Substitutions in a minibinder against a PTS EIIA type-2 domain

The surface this binder covers on its target, a PTS EIIA type-2 domain-containing protein, is a helical stretch rich in leucine and alanine, together with neighbouring strands and loops and a few charged side chains.

Target sequence: MQEINLEQVLDEEIMGVQLPGNSKEDTIHYLAKLLLDKGYIKEIDGFVKDIYYRESLGKTGIGNFIAIPHGQSESVITNGIAIGEFKNEIPWETLDEKPVRIVCLFCVKAGDGGENEHLRMLAALAGKLGNDEVVAQLLNAKNVSEMKKAFL

The starting minibinder, of 64 residues: MIDKDEITAEEIYEYLKEENGDNLEDNKEQVIKYIDMMKVLYNGYGVDSEVFKELIEKLEKLLQ

This is the structural model for those sequences.
């Protein structure tokens, strides 16, 4: 039985609240470092290069202070989602032309983008982030436990 | 190939309805949000996903 939810994929060790940073570069490198330290990716330089390639093709900011940058890369060992809430508003190319404070960085093995389980995770994320109450909970989260609960 | 465990556009659509108290069809602003999100997600992975394409089409019909 395969359900649409994030409970089994969310990992508090690659989450953060009230994170430092002032730029897209800062946020991407911070989250990539979390992924590296927990073994989700094998190196940062190639992973970040692949993220910036996708950024060049179109916006990843969906509005409402949220960006979903895409880390599909040969550098990925384990699929996952790194999530950060940042203290500062971060300039980002967004659909509503406003900055972001919540960055959800997908970490996806090359070739896994269309897999059933990945599509379920994308749907689950979209369903939750489309809920203004969830976004408010993320923006006010005091710790990663509260951040994780907002998605459940 | 059709696997009985494969996710479908209908399953995602029903999930989105449940997240909105089953009132999604009456909330055009919310429908637009989901369309915009799915376009970002669909475009971002370089995946030719018929599931997401069908889902976007279902959502777009709610606006007309």
């Amino acid at each position: 039985m395969q359900e649409i939810n994030l409970e089994q994929v969310l990992d508090e060790e690659i989450m953060g609240v009230q994170l430092p940073g002032n730029s897209k570069e800062d946020t991407i490198h911070y989250l990539a470092k979390l992924l590296l330290d927990k073994g989700y990716i094998k190196e940062i330089d190639g992973f970040v290069k692949d993220i910036y390639y996708r950024e060049s093709l179109g916006k990843t900011g969906i509005g409402n202070f949220i960006a979903i940058p895409h880390g599909q890369s040969e550098s990925v060992i384990t699929n996952g989602i790194a999530i950060g809430e940042f203290k500062n508003e971060i300039p980002w190319e967004t659909l509503d032309e406003k900055p972001v404070r919540i960055v959800c960085l997908f970490c996806v093995k090359a070739g896994d983008g269309g897999e059933n389980e990945h599509l379920r995770m994308l749907a689950a994320l979209a369903g939750k982030l489309g809920n203004d109450e969830v976004v408010a909970q993320l923006l006010n989260a005091k710790n990663v436990s509260e951040m994780k609960k907002a998605f459940l | 190939m059709i696997d009985k465990d494969e996710i479908t556009a209908e399953e995602i659509y029903e999930y989105l309805k449940e997240e909105n108290g089953d009132n999604l069809e009456d909330n055009k602003e919310q429908v637009i949000k989901y369309i915009d999100m799915m376009k970002v997600l669909y475009n971002g992975y370089g995946v030719d996903s018929e599931v997401f394409k069908e889902l976007i089409e279902k959502l777009e019909k709610l606006l007309q």

All structures and outcomes here are computational predictions, with no assay behind them. Each variant is made from, and compared with, the parent sequence, meaning the best design so far. Substitutions are always in the binder and carry forward only when the variant improves on its parent.

The first variant combines E6D, in a loop, with N43E, in helix 2. E6 only grazes target N116 and R120, and N43 grazes target R54. Predicted engagement is comparable to the parent's. D6 hydrogen-bonds to target N116 and E43 makes a backbone hydrogen bond with target R54, apparently adding little.

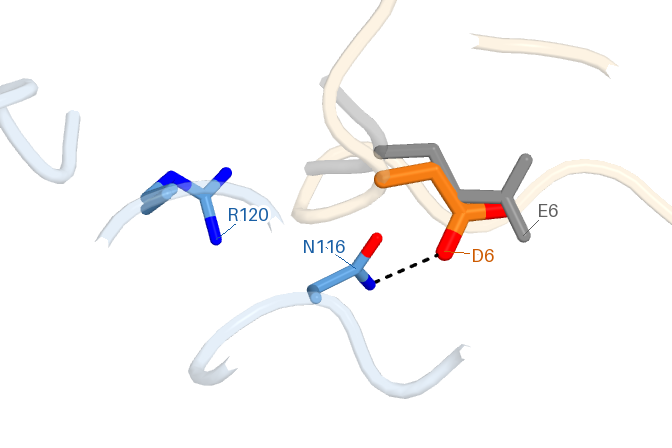
E6D beside target N116 and R120, with the old side chain gray, the new one orange and target residues blue. In every panel, a dashed line is a polar contact in that particular model; the text follows the consensus of the predictions, so the two can differ.

Next, N43E is paired with Y45F. Y45, in helix 2, rests against target H70, Q72, F106, V108, H118 and L122. The variant is predicted to perform on par with the parent. F45 keeps those contacts, suggesting that the tyrosine hydroxyl is dispensable.

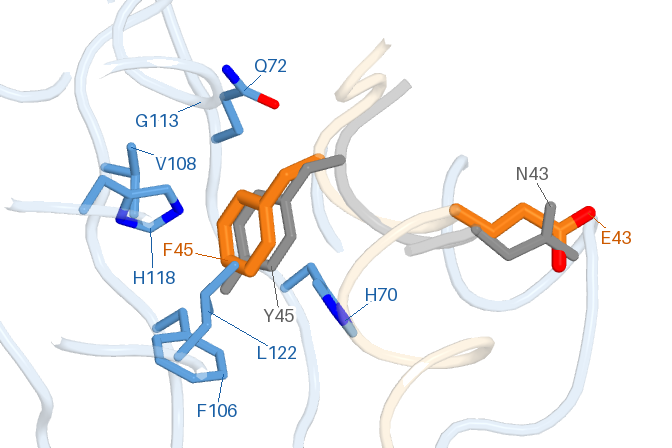
Y45F and N43E, with target H70, F106, V108 and L122.

Q30T, M37I and Y45K all fall in helix 2. Q30 hydrogen-bonds to the backbone of target G130, M37 touches target I62, A126 and L129, and Y45 covers the target's H70 patch. Predicted binding is about the same as the parent's. I37 keeps target I62 and A126, but T30 loses the hydrogen bond and K45 has no steady partner. The contacts do not explain this tolerance.

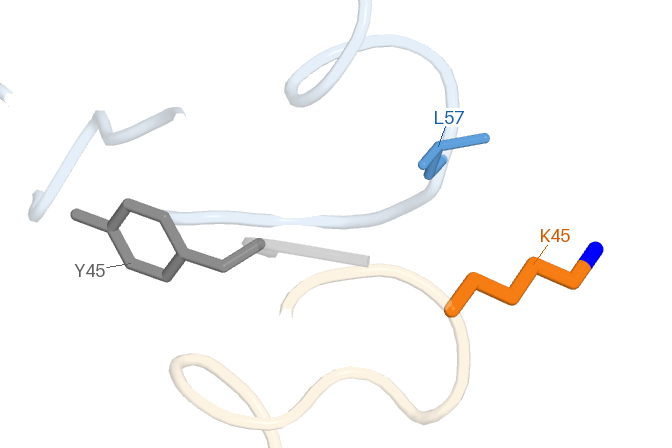
Y45K with target L57, the old binder laid onto the new pose.

Y15E, Y45R and F52H change three aromatic residues. Y15, in helix 1, lies against target I4, A123, A124 and G127 and hydrogen-bonds to the A124 backbone; F52, in helix 3, meets target L119 and L122. Predicted engagement is reduced. E15 and R45 make only glancing contacts and H52 keeps just target L119, so lost nonpolar burial is a likely cause.

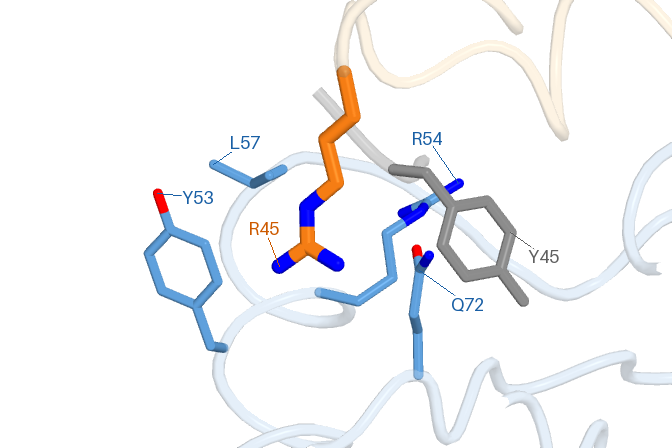
Y45R with target Y53, R54, L57 and Q72, the old binder laid onto the new pose.

Y15L comes with K33H and M38L. Y15 bonds to target A124, K33 forms a salt bridge with target D132, and M38 touches target A126. This variant is predicted to perform worse than the parent. L15 retains target I4 and A124 without the hydrogen bond, the salt bridge disappears, and L38 has no steady contact. Any of these losses could contribute.

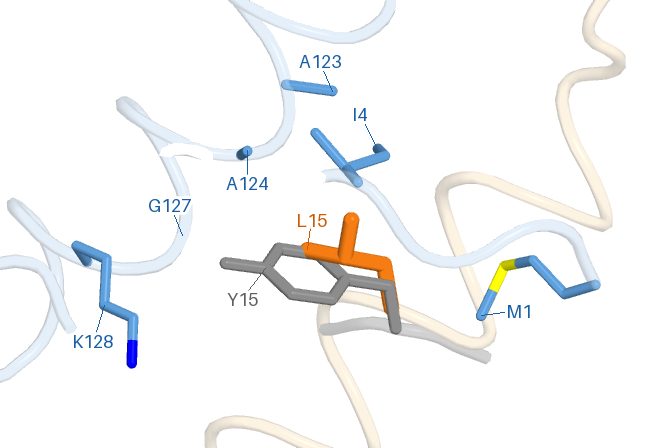
Y15L with target I4, A123, A124 and G127.

Now consider E11L, E19A and F52V. E11 brushes target I4, E19 forms a salt bridge with target K128, and F52 spans target L119 and L122. The variant is a weaker predicted binder, and its pose shifts. A19 touches target G127 but cannot pair with a charge, while V52 scarcely reaches target L119. The shorter side chains probably give the binder less support.

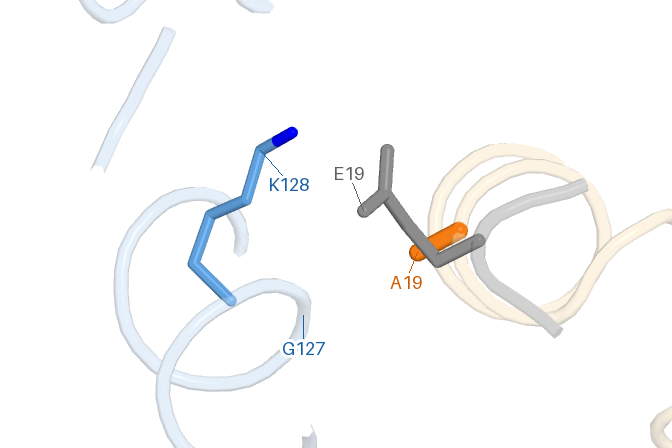
E19A with target G127 and K128.

Y15N, E19H and Y45M alter the residues facing target A124, K128 and H70, respectively. Predicted engagement falls. N15 retains only target I4, H19 touches target K128 without a salt bridge, and M45 meets target H118, L119 and L122. Every replacement of Y15 so far accompanies a setback, which suggests that it matters, though none isolates it.

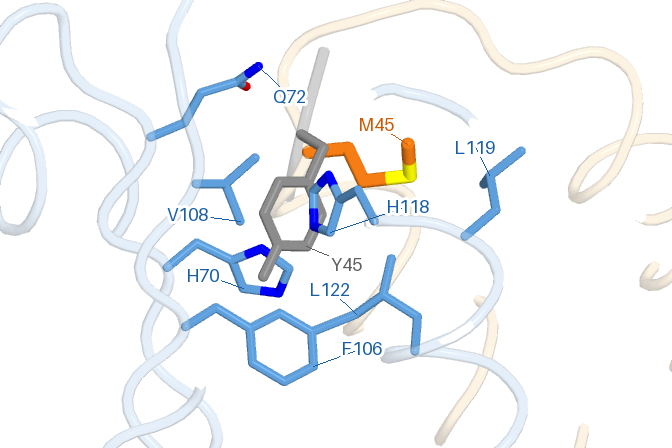
Y45M with target H70, H118, L119 and L122.

The next variant carries M37F, G44Y and F52M. M37 lies against target I62, A126 and L129, G44 skims target R54 and H70, and F52 covers target L119 and L122. It is predicted to perform worse. F37 reaches target I68 and L125 and Y44 leans on target R54, but M52 loses target L122. The added bulk may also disturb neighbours, since binder M38 leaves target A126.

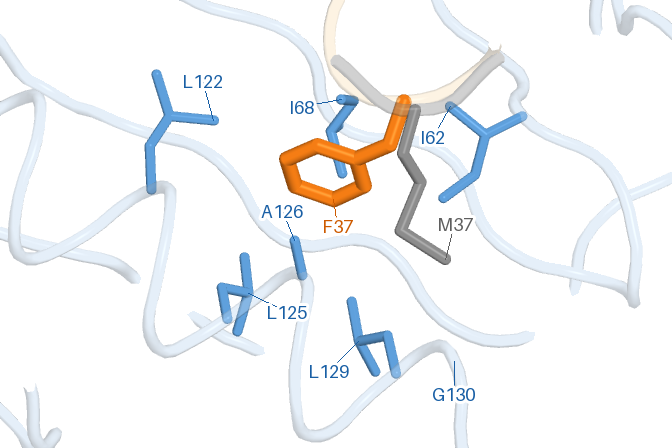
M37F with target I62, I68, L125 and A126.

D3H joins M37I and Y45F. D3, in a loop, has no steady target contact, while M37 and Y45 face target I62 and H70, respectively. The variant is a stronger predicted binder and becomes the parent sequence. H3 finds no partner, I37 keeps target I62 and A126, and F45 preserves the ring contacts. Binder V40 gains target I68 and L41 gains target F106, perhaps reflecting a closer fit of helix 2. M37I and Y45F each appeared in a neutral variant, so the credit cannot be assigned.

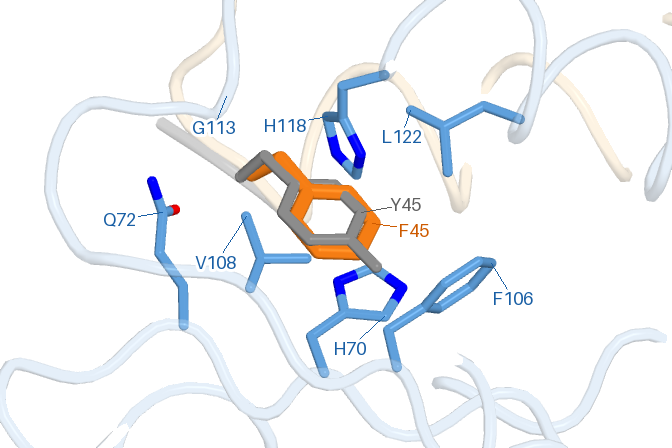
Y45F with target H70, F106, V108 and L122.

E19H and F45D change the partner of target K128 and the ring on the target's H70 patch. Predicted engagement is reduced relative to the new parent. H19 loses the salt bridge and D45 merely grazes target R54. Aspartate is costly to remove from water and probably suits this largely nonpolar patch poorly.

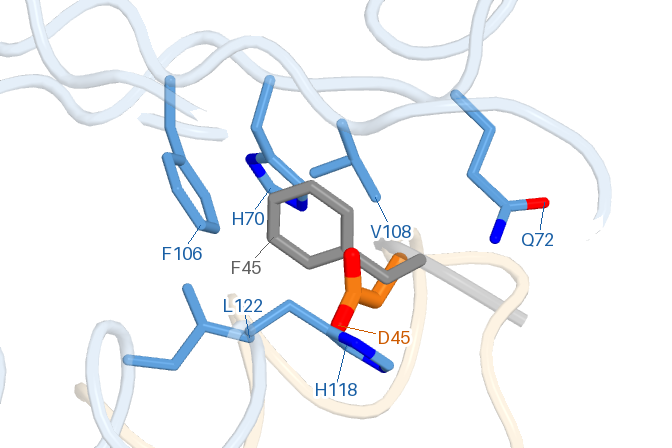
F45D with target H70, F106, V108 and L122.

V40L, L41H and N43W cluster in helix 2. V40 touches target T60, I62 and I68, L41 touches target I68, F106 and L122, and N43 skims target R54. Predicted performance is far worse. L40 shifts toward target K59 and L95, and W43 only brushes target L57. H41 hydrogen-bonds to target H70, but that may not repay placing a polar ring among hydrophobic side chains.

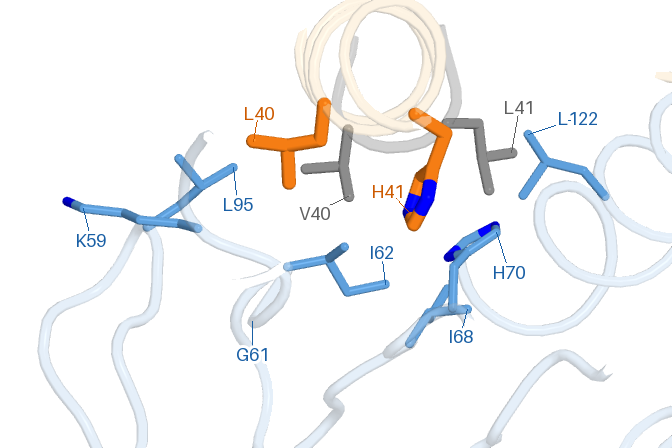
V40L and L41H with target I62, I68, H70 and L122.

K33R and M38F replace the residues contacting target D132 and A126, respectively. The variant is a stronger predicted binder, and both substitutions carry forward. R33 trades the salt bridge for hydrogen bonds to the backbone of target I62 and G63, while F38 covers target A123 and A126. These small alanines plausibly leave room for a ring, though either substitution could supply the gain.

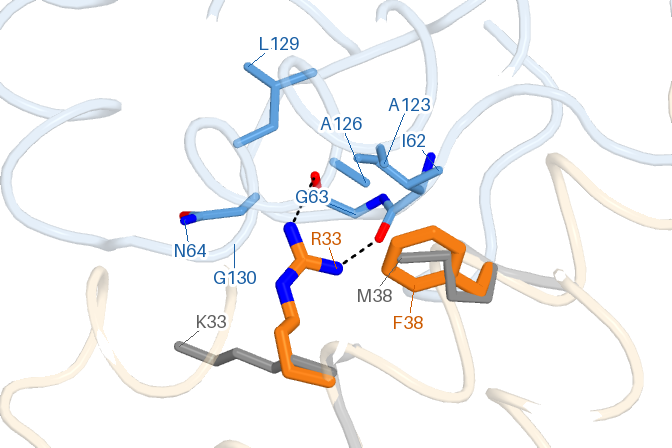
K33R and M38F with target I62, G63, A123 and A126.

E19T, V40I and N43E follow. E19 pairs with target K128, V40 sits against target T60, I62 and I68, and N43 lies near target R54. Predicted engagement improves, making this the parent sequence. T19 still touches target K128 and makes a backbone hydrogen bond with target N131, I40 adds target L95, and E43 forms a salt bridge with target R54. N43E formed no such bridge in the earlier neutral variants, so its value may depend on its surroundings.

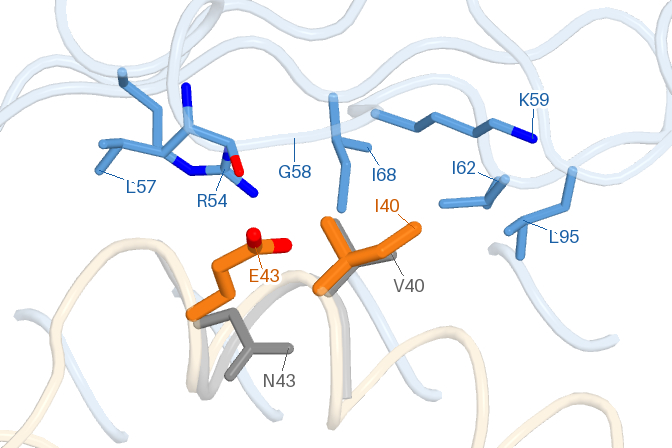
V40I and N43E with target R54, I62, I68 and L95.

F38Y and L41N change the ring over target A123 and A126 and the leucine against target I68 and L122. The variant is predicted to perform far worse. Y38 hydrogen-bonds to the backbone of target A123 and G127, and N41 bonds to target H70 but loses I68. The new polar bonds apparently cannot replace hydrophobic packing.

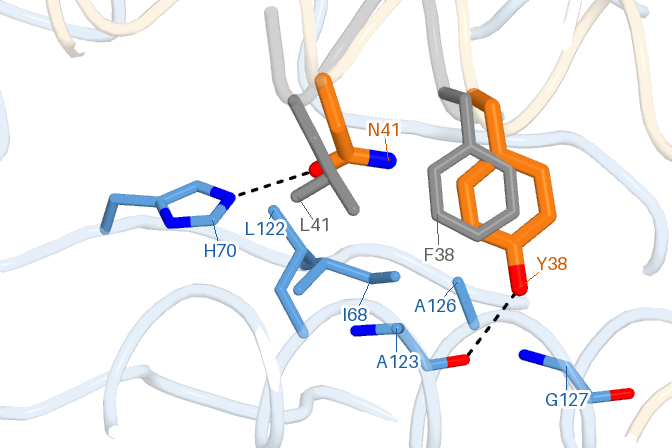
F38Y and L41N with target I68, H70, A123 and G127.

Another variant combines R33S, G44E and D48T. In this parent R33 engages target G130 and D132, G44 skims target R54 and H70, and D48 brushes target Q72, H118 and L119. It is a far weaker predicted binder. S33 loses the arginine's bonds and T48 only grazes target G114. E44 forms a salt bridge with target R54, possibly at the expense of binder I40 and E43, which both lose contacts there.

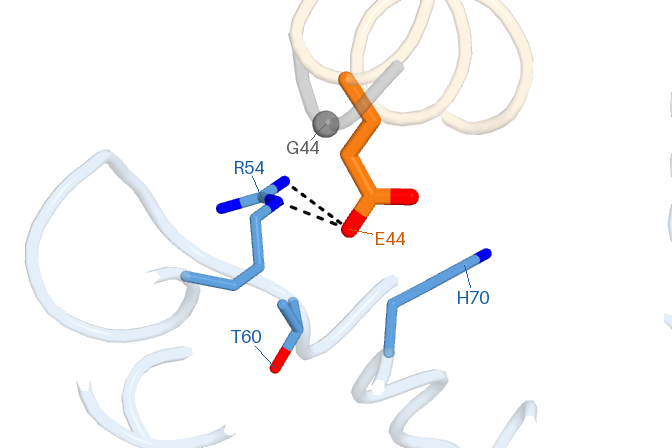
G44E with target R54, T60 and H70.

L41V, D48F and F52Y come next. L41 meets target I68 and L122, D48 is peripheral, and F52 covers target L119 and L122. Predicted engagement is greatly reduced. Y52 adds a hydrogen bond to the backbone of target L119, F48 has no steady partner, and V41 loses target I68. Position 41 may need leucine's reach as well as its hydrophobicity.

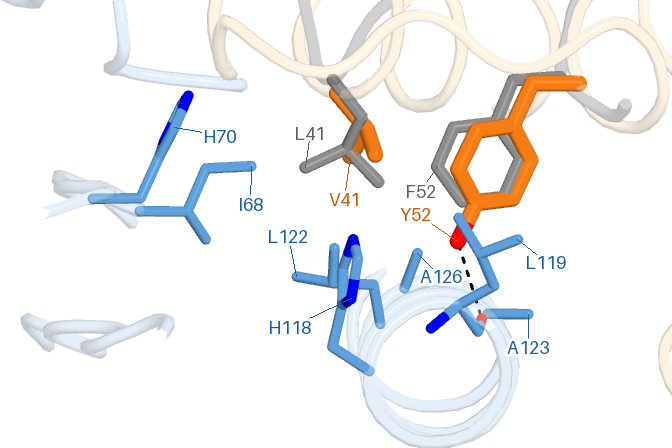
F52Y and L41V with target I68, L119 and L122.

I40R is paired with F45I. I40 contacts target T60, I62, I68 and L95, and F45 contacts target H70, V108 and L122. Predicted performance is far worse. R40 loses target T60 and I68, I45 loses target V108 and L122, and binder E43 loses its salt bridge. Poorer packing and a positive charge near target R54 are both plausible causes.

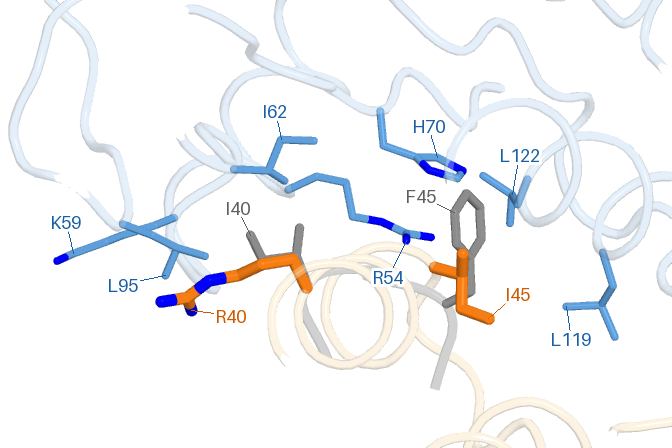
I40R and F45I with target R54, I62, H70 and L95.

D22E and S49D change a loop residue with no steady target contact and a helix 3 residue that grazes target L119. The variant is a far weaker predicted binder. E22 remains unengaged, while D49 presses against target L119. A charge beside leucine may be unfavourable, but the contacts do not explain so large a drop.

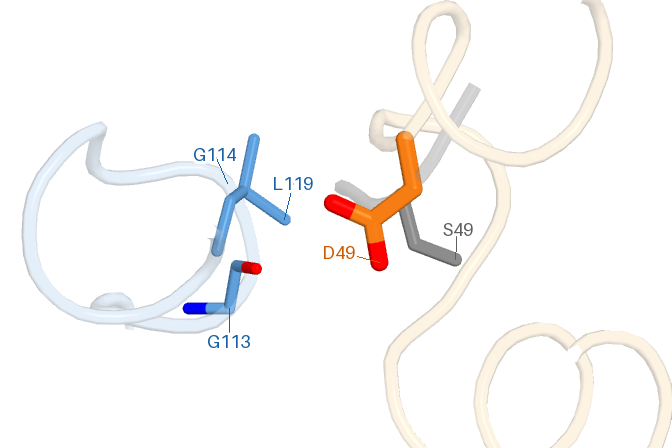
S49D with target G113, G114 and L119.

K4A accompanies I37L and L41P. K4 brushes target R120, I37 touches target I62 and A126, and L41 meets target I68 and L122. Predicted engagement falls sharply. A4 stays peripheral and L37 adds target L122, but P41 loses target I68, and the hydrogen bonds to target N131 disappear. Proline lacks a backbone amide hydrogen and probably strains helix 2.

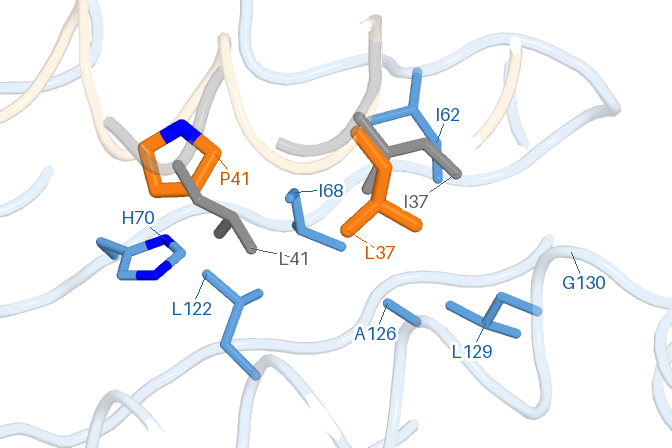
I37L and L41P with target I62, I68, L122 and A126.

The best design carries D3H, E19T, K33R, M37I, M38F, V40I, N43E and Y45F. It is predicted to bind far better than the starting design, with a confidently modelled interface.

Final sequence: MIHKDEITAEEIYEYLKETNGDNLEDNKEQVIRYIDIFKILYEGFGVDSEVFKELIEKLEKLLQ

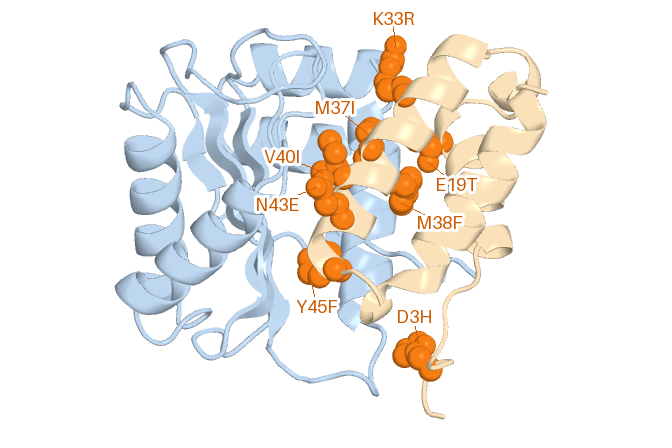
The final complex, with the target pale blue, the binder pale orange and the substituted side chains as orange spheres.

Against this target, the predictions favor a hydrophobic face on binder helix 2: isoleucines at 37 and 40 against target I62, phenylalanine at 38 over target A123 and A126, and leucine at 41 reaching target I68 and L122. Every variant replacing L41 fares far worse, though always with other substitutions present. Aromatic rings are favored at binder 15, against target I4 and A124, and at 52, against target L119 and L122. Phenylalanine suits binder 45 beside target H70, although one variant tolerates lysine there.

Around this core, the favored design places R33 near target G130 and D132, E43 beside target R54, and T19 and N20 by target N131. The predictions argue against polar, shorter or helix-breaking residues at binder 41, non-aromatic replacements at 15 and 52, and, more tentatively, charges at 40, 44 and 49. They do not favor gaining a hydrogen bond at the cost of nonpolar packing.